# Fitting a nanobody to a bacterial DUF192 protein

A phenylalanine on a helix of the target, a bacterial DUF192 domain-containing protein, is the landmark of this site. Other aromatic rings, arginines and several loops surround it. The binder is a nanobody.

Target sequence: MAKLINERTNQVILEDLRIAETFFSRFRGLMGVKSIPENSGLMITPCNSVHCFFMKFPIDVIFLDKENRVVHIMDSVKPGSISPIVRKAKYVIEANAYILNEKLQIGDKLIFNN

Starting nanobody: QVQLQESGGGLVQAGGSLRLSCAVSGSTSNVGMTGWYRQAPGKQREFVASILFDGETYYRDSVKGRFTISRDNAKNTVYLQMNSLKPEDTAVYYCNALAPNEGGGYRFALYWGQGTQVTVSS

A model of the two together, with the target as the first chain:
Amino acid sequence: MAKLINERTNQVILEDLRIAETFFSRFRGLMGVKSIPENSGLMITPCNSVHCFFMKFPIDVIFLDKENRVVHIMDSVKPGSISPIVRKAKYVIEANAYILNEKLQIGDKLIFNN
Amino acid sequence: QVQLQESGGGLVQAGGSLRLSCAVSGSTSNVGMTGWYRQAPGKQREFVASILFDGETYYRDSVKGRFTISRDNAKNTVYLQMNSLKPEDTAVYYCNALAPNEGGGYRFALYWGQGTQVTVSS
């Protein structure tokens, strides 16, 4: 588990970041989960498009390139949809709605600190 | 690619039962979920039931307790057991699957069967 830090602001964005790397954990994501702690998140890697089937609470999704830069942000993702492909993205981070978009902007570089 | 073929539709009296089958073929090792949608004439296609890779199931509220989705992994077949059928269940039933795109991206795609007609008479 890791902390997620914005390099530009030196702000801790998430206190507890978990990782989904297997096909089925990446597919599962946060499906059916009723809630997560406010400062927790899930990294899904590799990933350049998300599905939102059976989501039970609102989330923000950020898409990151191989250099850990934010290349796309989706706020308050609509249930039951599949996102467009984000061609530059190599992974995504999901968190509670209104956490990521308030602390990040496109182009920000993220740091992972154990 | 994933290919889907439905069977088991037909005409049944209200209160009766049918079992739909969806044979799943092609690149089946990474199917995240398989499910059923339905579409009545003049209406939008609506969710009915899904079964995930780990066996967890989801149902439309109006079919809970009457419909059961299940999977036979040996046959790569998903079933929808439909009991206590009502005239409002009349629709074309489509099997679908959410699985990786064969184009080498990390994207999930929806694959659809051709549909099977279910008609429930009063």
């Amino acid at each position: 588990m890791a902390k997620l830090i914005n390099e530009r602001t030196n702000q801790v964005i998430l206190e507890d970041l978990r990782i989904a790397e297997t096909f089925f954990s990446r597919f599962r994501g946060l499906m059916g989960v009723k809630s997560i702690p406010e400062n927790s998140g899930l990294m899904i890697t590799p990933c350049n498009s998300v599905h939102c089937f059976f989501m039970k609470f609102p989330i923000d999704v950020i898409f990151l390139d191989k250099e850990n830069r934010v290349v796309h942000i989706m706020d308050s993702v609509k249930p039951g949809s599949i996102s467009p492909i984000v061609r530059k993205a190599k992974y995504v981070i999901e968190a509670n709605a209104y956490i990521l978009n308030e602390k990040l902007q496109i182009g920000d570089k993220l740091i992972f600190n154990n | 690619q994933v290919q889907l073929q439905e069977s088991g539709g037909g005409l049944v009296q209200a209160g009766g039962s049918l079992r739909l089958s969806c044979a799943v073929s092609g690149s089946t090792s990474n199917v995240g979920m398989t499910g059923w949608y339905r579409q009545a004439p003049g209406k939008q296609r609506e969710f009915v039931a899904s079964i995930l890779f780990d066996g967890e199931t989801y149902y439309r509220d109006s079919v809970k307790g009457r419909f059961t989705i299940s999977r036979d992994n040996a046959k790569n077949t998903v079933y929808l057991q439909m009991n206590s059928l009502k005239p409002e269940d009349t629709a074309v039933y489509y099997c679908n699957a959410l699985a990786p795109n064969e184009g080498g991206g990390y994207r999930f795609a929806l694959y659809w069967g051709q549909g099977t007609q279910v008609t429930v008479s009063s």

That landmark is the target's F27. Numbering runs sequentially along each chain and follows no antibody scheme. All structures here are models, and all effects on binding are computed from them rather than measured. Each mutant is compared with the running best, initially the starting nanobody, and mutations always name binder residues.

## The aromatic residues of CDR2 and CDR3

Q: What does F53V+E56L do in CDR2?

A: The mutant ranks lower. Binder F53 lies against the target's F24, F27 and R28, while E56 forms a salt bridge with that arginine. The mutant cannot be placed reliably, and either the lost ring or the lost charge could be responsible.

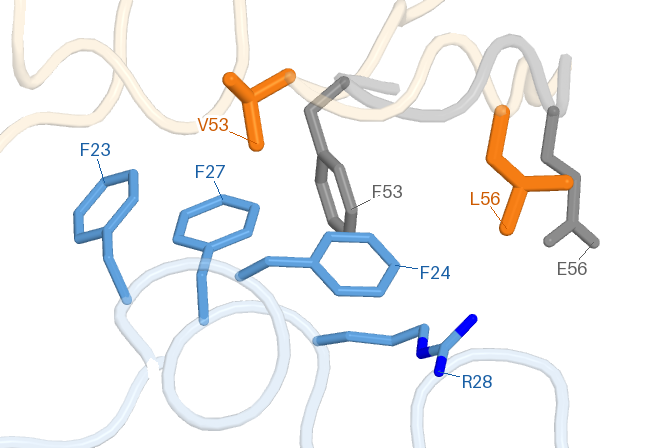
F53V+E56L near target F24, F27 and R28, with old side chains gray, new ones orange and target residues blue. Throughout, dashed lines are the polar contacts of just the one model drawn; a bond that most other predictions lack is treated as absent in the text.

Q: How does F108Y fare in CDR3?

A: Computed binding is about the same, so F108 stays. The phenylalanine touches the target's F23, F27 and H51, and tyrosine keeps F27 and H51. The added hydroxyl seems to be tolerated without bringing a benefit.

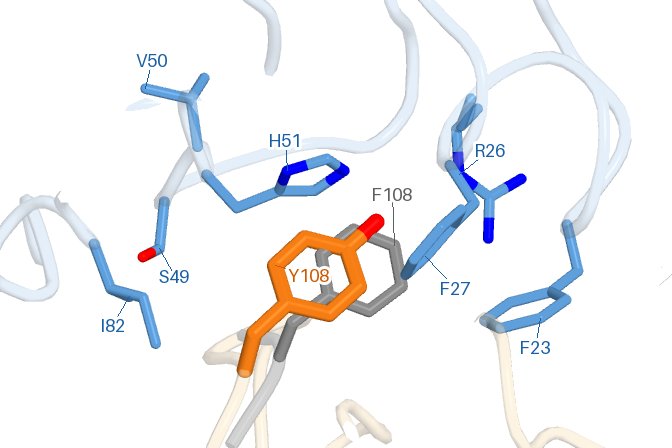
F108Y with target F23, F27 and H51.

Q: What follows from Y58M in CDR2?

A: Predicted binding is weaker. Y58 rests against the target's F54, and the methionine mutant has no dependable modelled position. A flexible chain may be a poor substitute for a flat ring beside this phenylalanine.

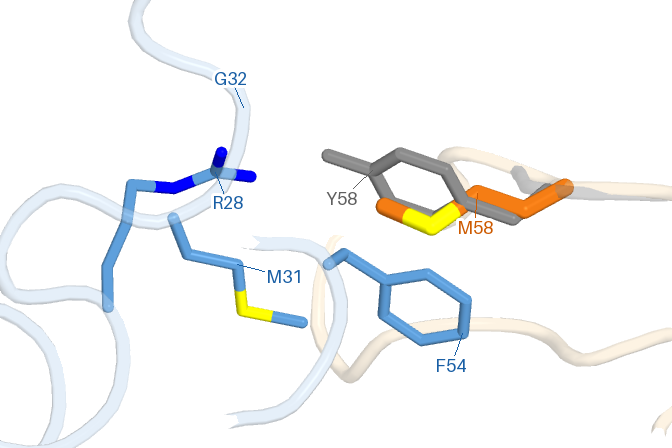
Y58M with target M31 and F54.

Q: And Y58F+F108I, spanning CDR2 and CDR3?

A: This pair is predicted to bind worse. It removes the hydroxyl from the ring beside target F54, and the whole ring that meets target F23, F27 and H51. The resulting complex is uncertain, and the two effects cannot be separated.

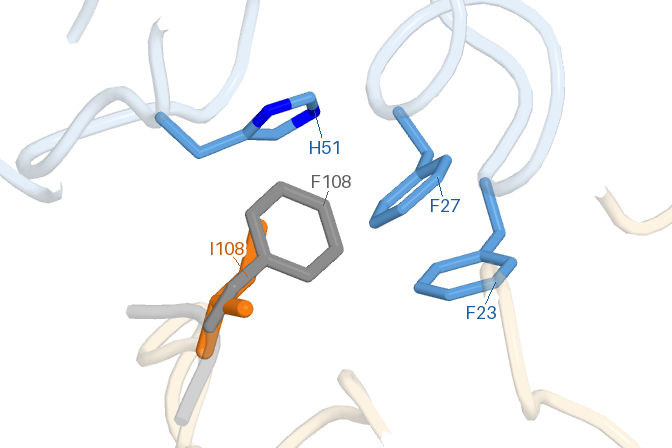
F108I with target F23, F27 and H51.

Q: What happens with Y106W in CDR3?

A: Computed binding goes down. Y106 lies along the target's loop residues P46, C47 and N48. Tryptophan is also aromatic, but its bulk may not suit that loop; no trustworthy arrangement emerges to check this against.

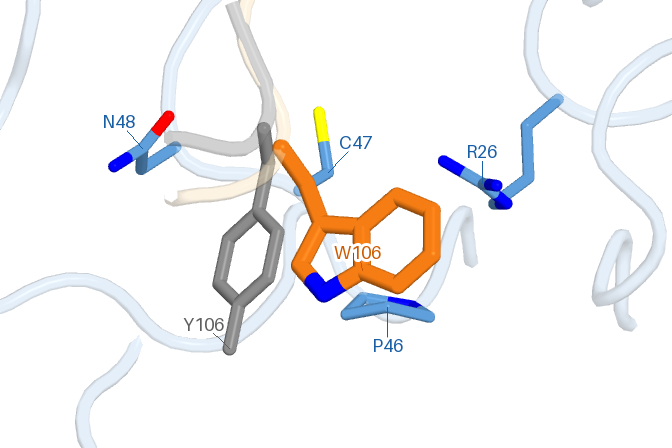
Y106W with target P46, C47 and N48.

## The surface around the target's F27, M31 and F54

Q: What is the effect of L52E in CDR2?

A: It is expected to reduce affinity. L52 makes a nonpolar contact with the target's M31. The mutant's placement is unresolved, but a carboxylate there would plausibly give up water without finding a charged partner.

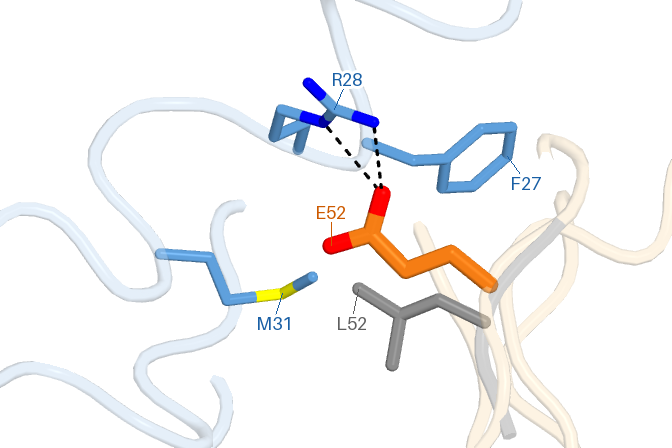
L52E with target F27, R28 and M31.

Q: How does L98D compare, in CDR3?

A: It ranks lower, leaving the starting nanobody as the running best. L98 nestles among the target's F27, H51 and F53. Aspartate is shorter and charged, probably a poor match for these rings, though the model cannot settle where this mutant sits.

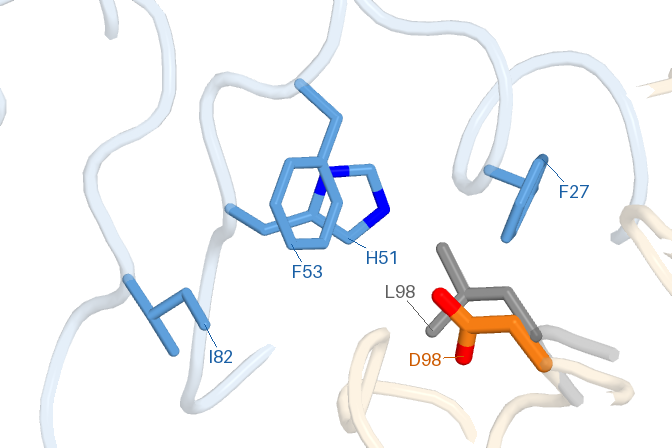
L98D with target F27, H51 and F53.

Q: What comes of F53Y+R107G, in CDR2 and CDR3?

A: Predicted binding is stronger, and both mutations enter the running best. Binder Y53 keeps the ring contacts with target F24 and F27, though it no longer leans on R28. R107 lay against target S49 and I85, whereas glycine only grazes N48 and S49. The new hydroxyl or a freer CDR3 could be helping, but neither mutation is tested alone.

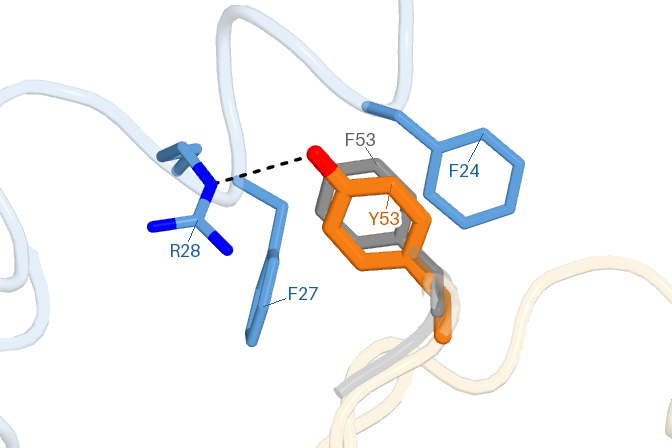
F53Y with target F24, F27 and R28.

Q: Where does M33L in CDR1 lead?

A: The mutant is predicted to bind worse. M33 reaches the target's F27, F53 and F54, while leucine retains only F27. Both side chains are hydrophobic, so methionine's longer, unbranched shape is probably what lets it span these rings.

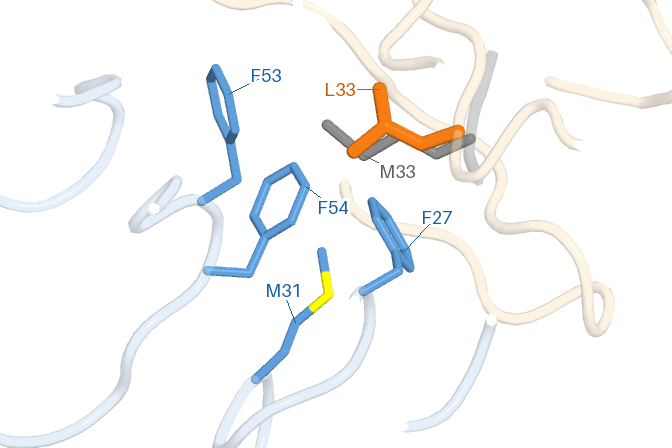
M33L with target F27, F53 and F54.

Q: What does L52Q+Y53R do in CDR2?

A: Computed binding goes down sharply. Polar side chains replace the leucine on target M31 and the tyrosine on target F24 and F27, and no credible complex results. The new arginine might also be repelled by target R28. The loss cannot be divided between the mutations, though it echoes L52E.

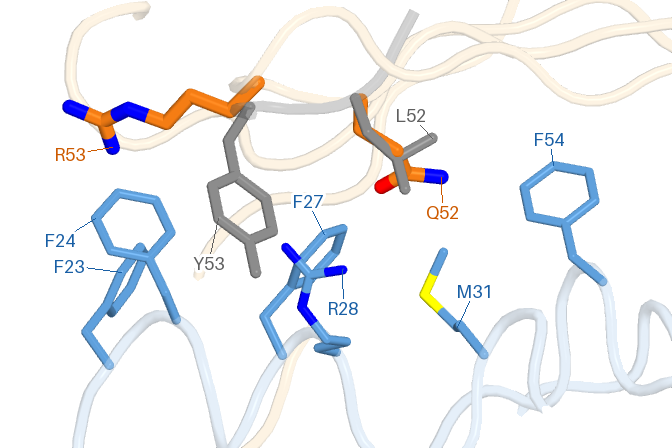
L52Q+Y53R with target F24, F27, R28 and M31.

Q: How does S50G fare in CDR2?

A: It ranks far lower. S50 touches the target's F54, and the glycine mutant cannot be positioned with confidence. So small a contact hardly explains the size of the drop; serine may also help hold CDR2 in shape.

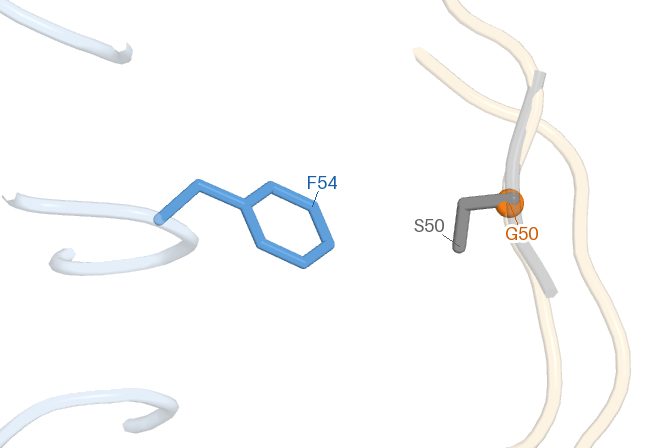
S50G with target F54.

## The target's helix and its N48 loop

Q: What happens with P100M in CDR3?

A: It is expected to enhance affinity and joins the running best. Proline touches only target F23, while methionine extends across F23, R26 and F27. Binder F108 also trades target F23 for S49, V50 and I82. A long, pliable side chain seems to cover the helix more fully, and removing proline may let CDR3 settle differently.

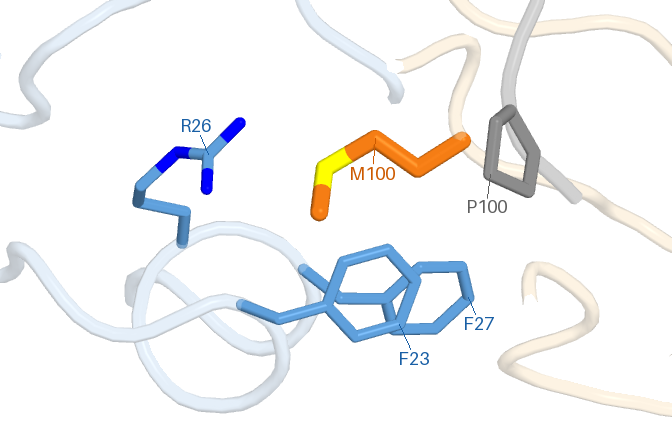
P100M with target F23, R26 and F27.

Q: And N30G in CDR1?

A: The ranking is essentially unchanged, and N30 is retained. Asparagine sits against the target's F23, which glycine scarcely reaches. That contact apparently contributes little.

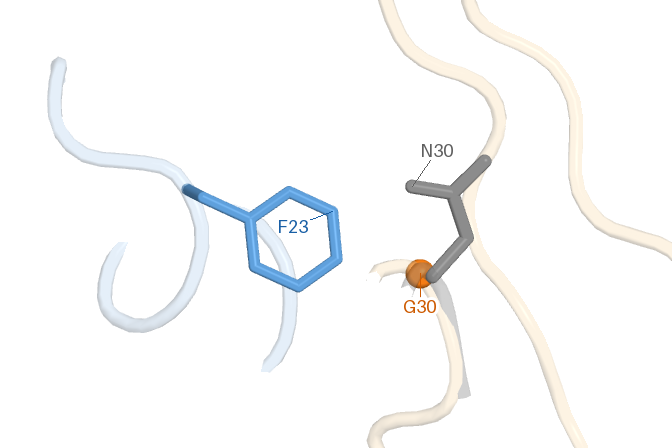
N30G with target F23.

Q: What is the effect of E102G in CDR3?

A: Computed binding goes up, making this the running best. E102 touches target F23 and forms a salt bridge with R26; glycine gives up both and only brushes I85. Binder L98 also loses target I82. However, the backbones of binder G103, Y106 and G107 gain hydrogen bonds to target N48. Glycine's flexibility probably lets the loop adopt a shape worth more than the salt bridge.

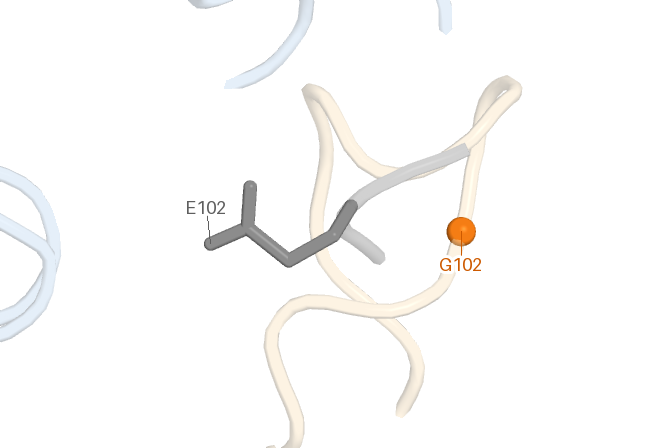
E102G, with the old binder laid onto the new pose and no target residue close enough to be drawn.

Q: What does D54G do in CDR2?

A: Predicted binding is weaker. D54 forms a salt bridge with target R28, whereas glycine makes only a faint contact with F24. By this stage binder Y53 hydrogen-bonds to target R28 and the F24 backbone, and it loses these bonds along with its F27 contact. The aspartate therefore seems to position its neighbor as well as supply charge.

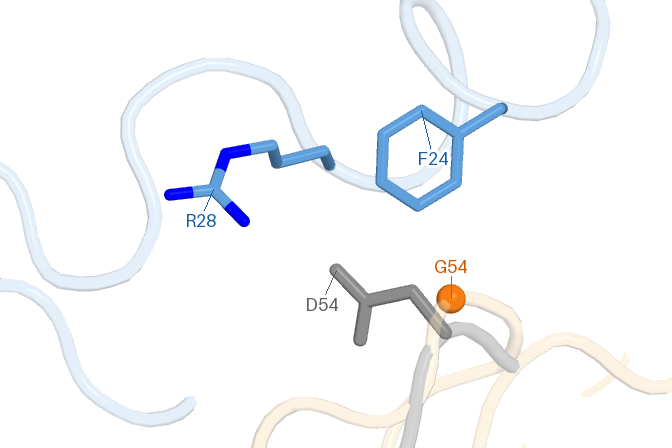
D54G with target F24 and R28.

Q: What follows from G32K in CDR1?

A: The mutant is predicted to bind much worse. G32 hardly meets target F27, while lysine presses against F23 and F27, and binder L52 also gains F27. Yet binder M33 loses target M31, and Y53 loses its hydrogen bond to the target's F24 backbone. The long, charged side chain may wedge its neighbors out of place.

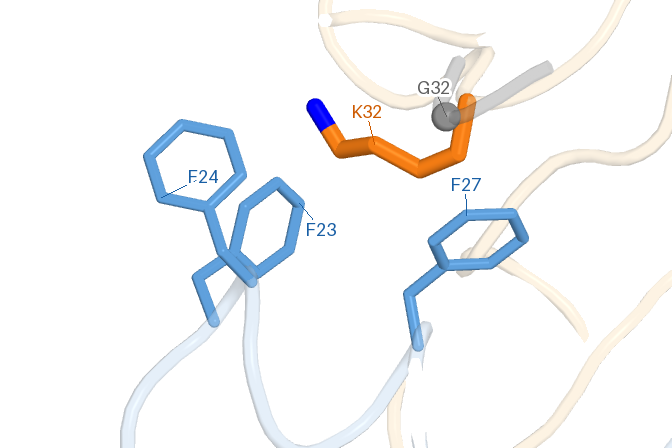
G32K with target F23, F24 and F27.

Q: How does G32T compare at the same position?

A: It ranks lower than the running best, by less than lysine does. Threonine also meets target F23 and F27, with the same changes at binder L52, M33 and Y53, and binder G103 loses its bond to target N48. Since a small neutral residue disturbs the same contacts, the trouble is probably space or backbone shape more than charge alone.

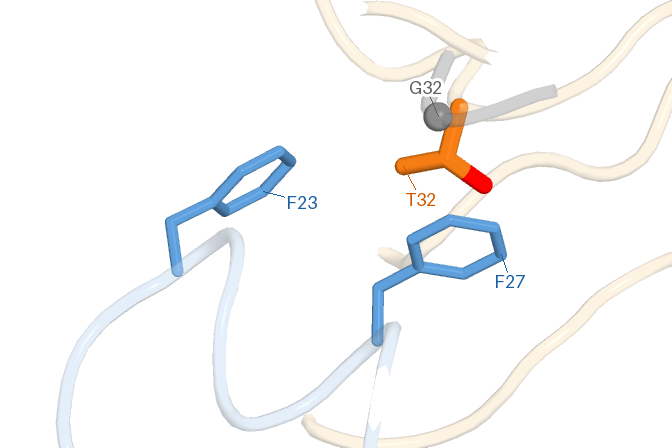
G32T with target F23 and F27.

Q: What comes of Y106R in CDR3?

A: It is expected to reduce affinity. Tyrosine covers target P46, C47 and N48, with a backbone-to-backbone hydrogen bond to N48; arginine keeps only the C47 contact. Backbone bonds from binder G103 and G107 to target N48, and from F108 to target S49, also disappear. Taken with Y106W, this suggests that tyrosine's particular size and shape seat the loop.

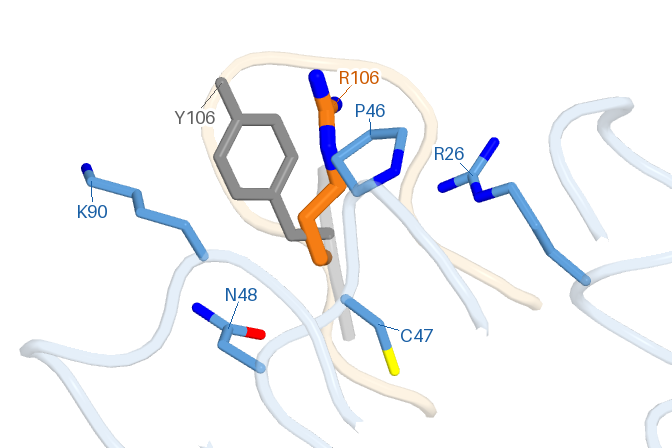
Y106R with target P46, C47 and N48.

## The whole interface

The best design overall carries F53Y+P100M+E102G+R107G. It ranks far higher than the start, and its interface is predicted with confidence.

Final nanobody: QVQLQESGGGLVQAGGSLRLSCAVSGSTSNVGMTGWYRQAPGKQREFVASILYDGETYYRDSVKGRFTISRDNAKNTVYLQMNSLKPEDTAVYYCNALAMNGGGGYGFALYWGQGTQVTVSS

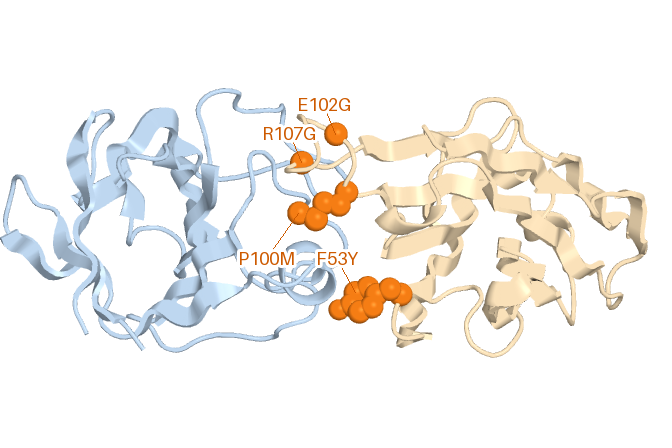
The final complex, with the target pale blue, the binder pale orange and the side chains that differ from the start as orange spheres.

The predictions favor hydrophobic coverage of the target's F27 and its neighbors. That means methionine at binder positions 33 and 100 for reach, leucine at 52 and 98, and an aromatic ring at 108, where phenylalanine and tyrosine rank alike. Around target F54, they favor keeping binder S50 and Y58; framework F47 also touches it but is untested.

At target F24 and R28, the favored arrangement is binder Y53 supported by the acidic D54. E56 also pairs with R28, though its own contribution is never isolated. Along the target's P46 to S49 loop, the models favor binder Y106 in a glycine-rich CDR3 whose backbone can hydrogen-bond to N48 and S49.

The predictions argue against acidic residues at binder positions 52 and 98, replacing Y106 with tryptophan or arginine, and giving G32 a side chain. Extra contacts or a salt bridge appear useful only when the surrounding loops stay well seated.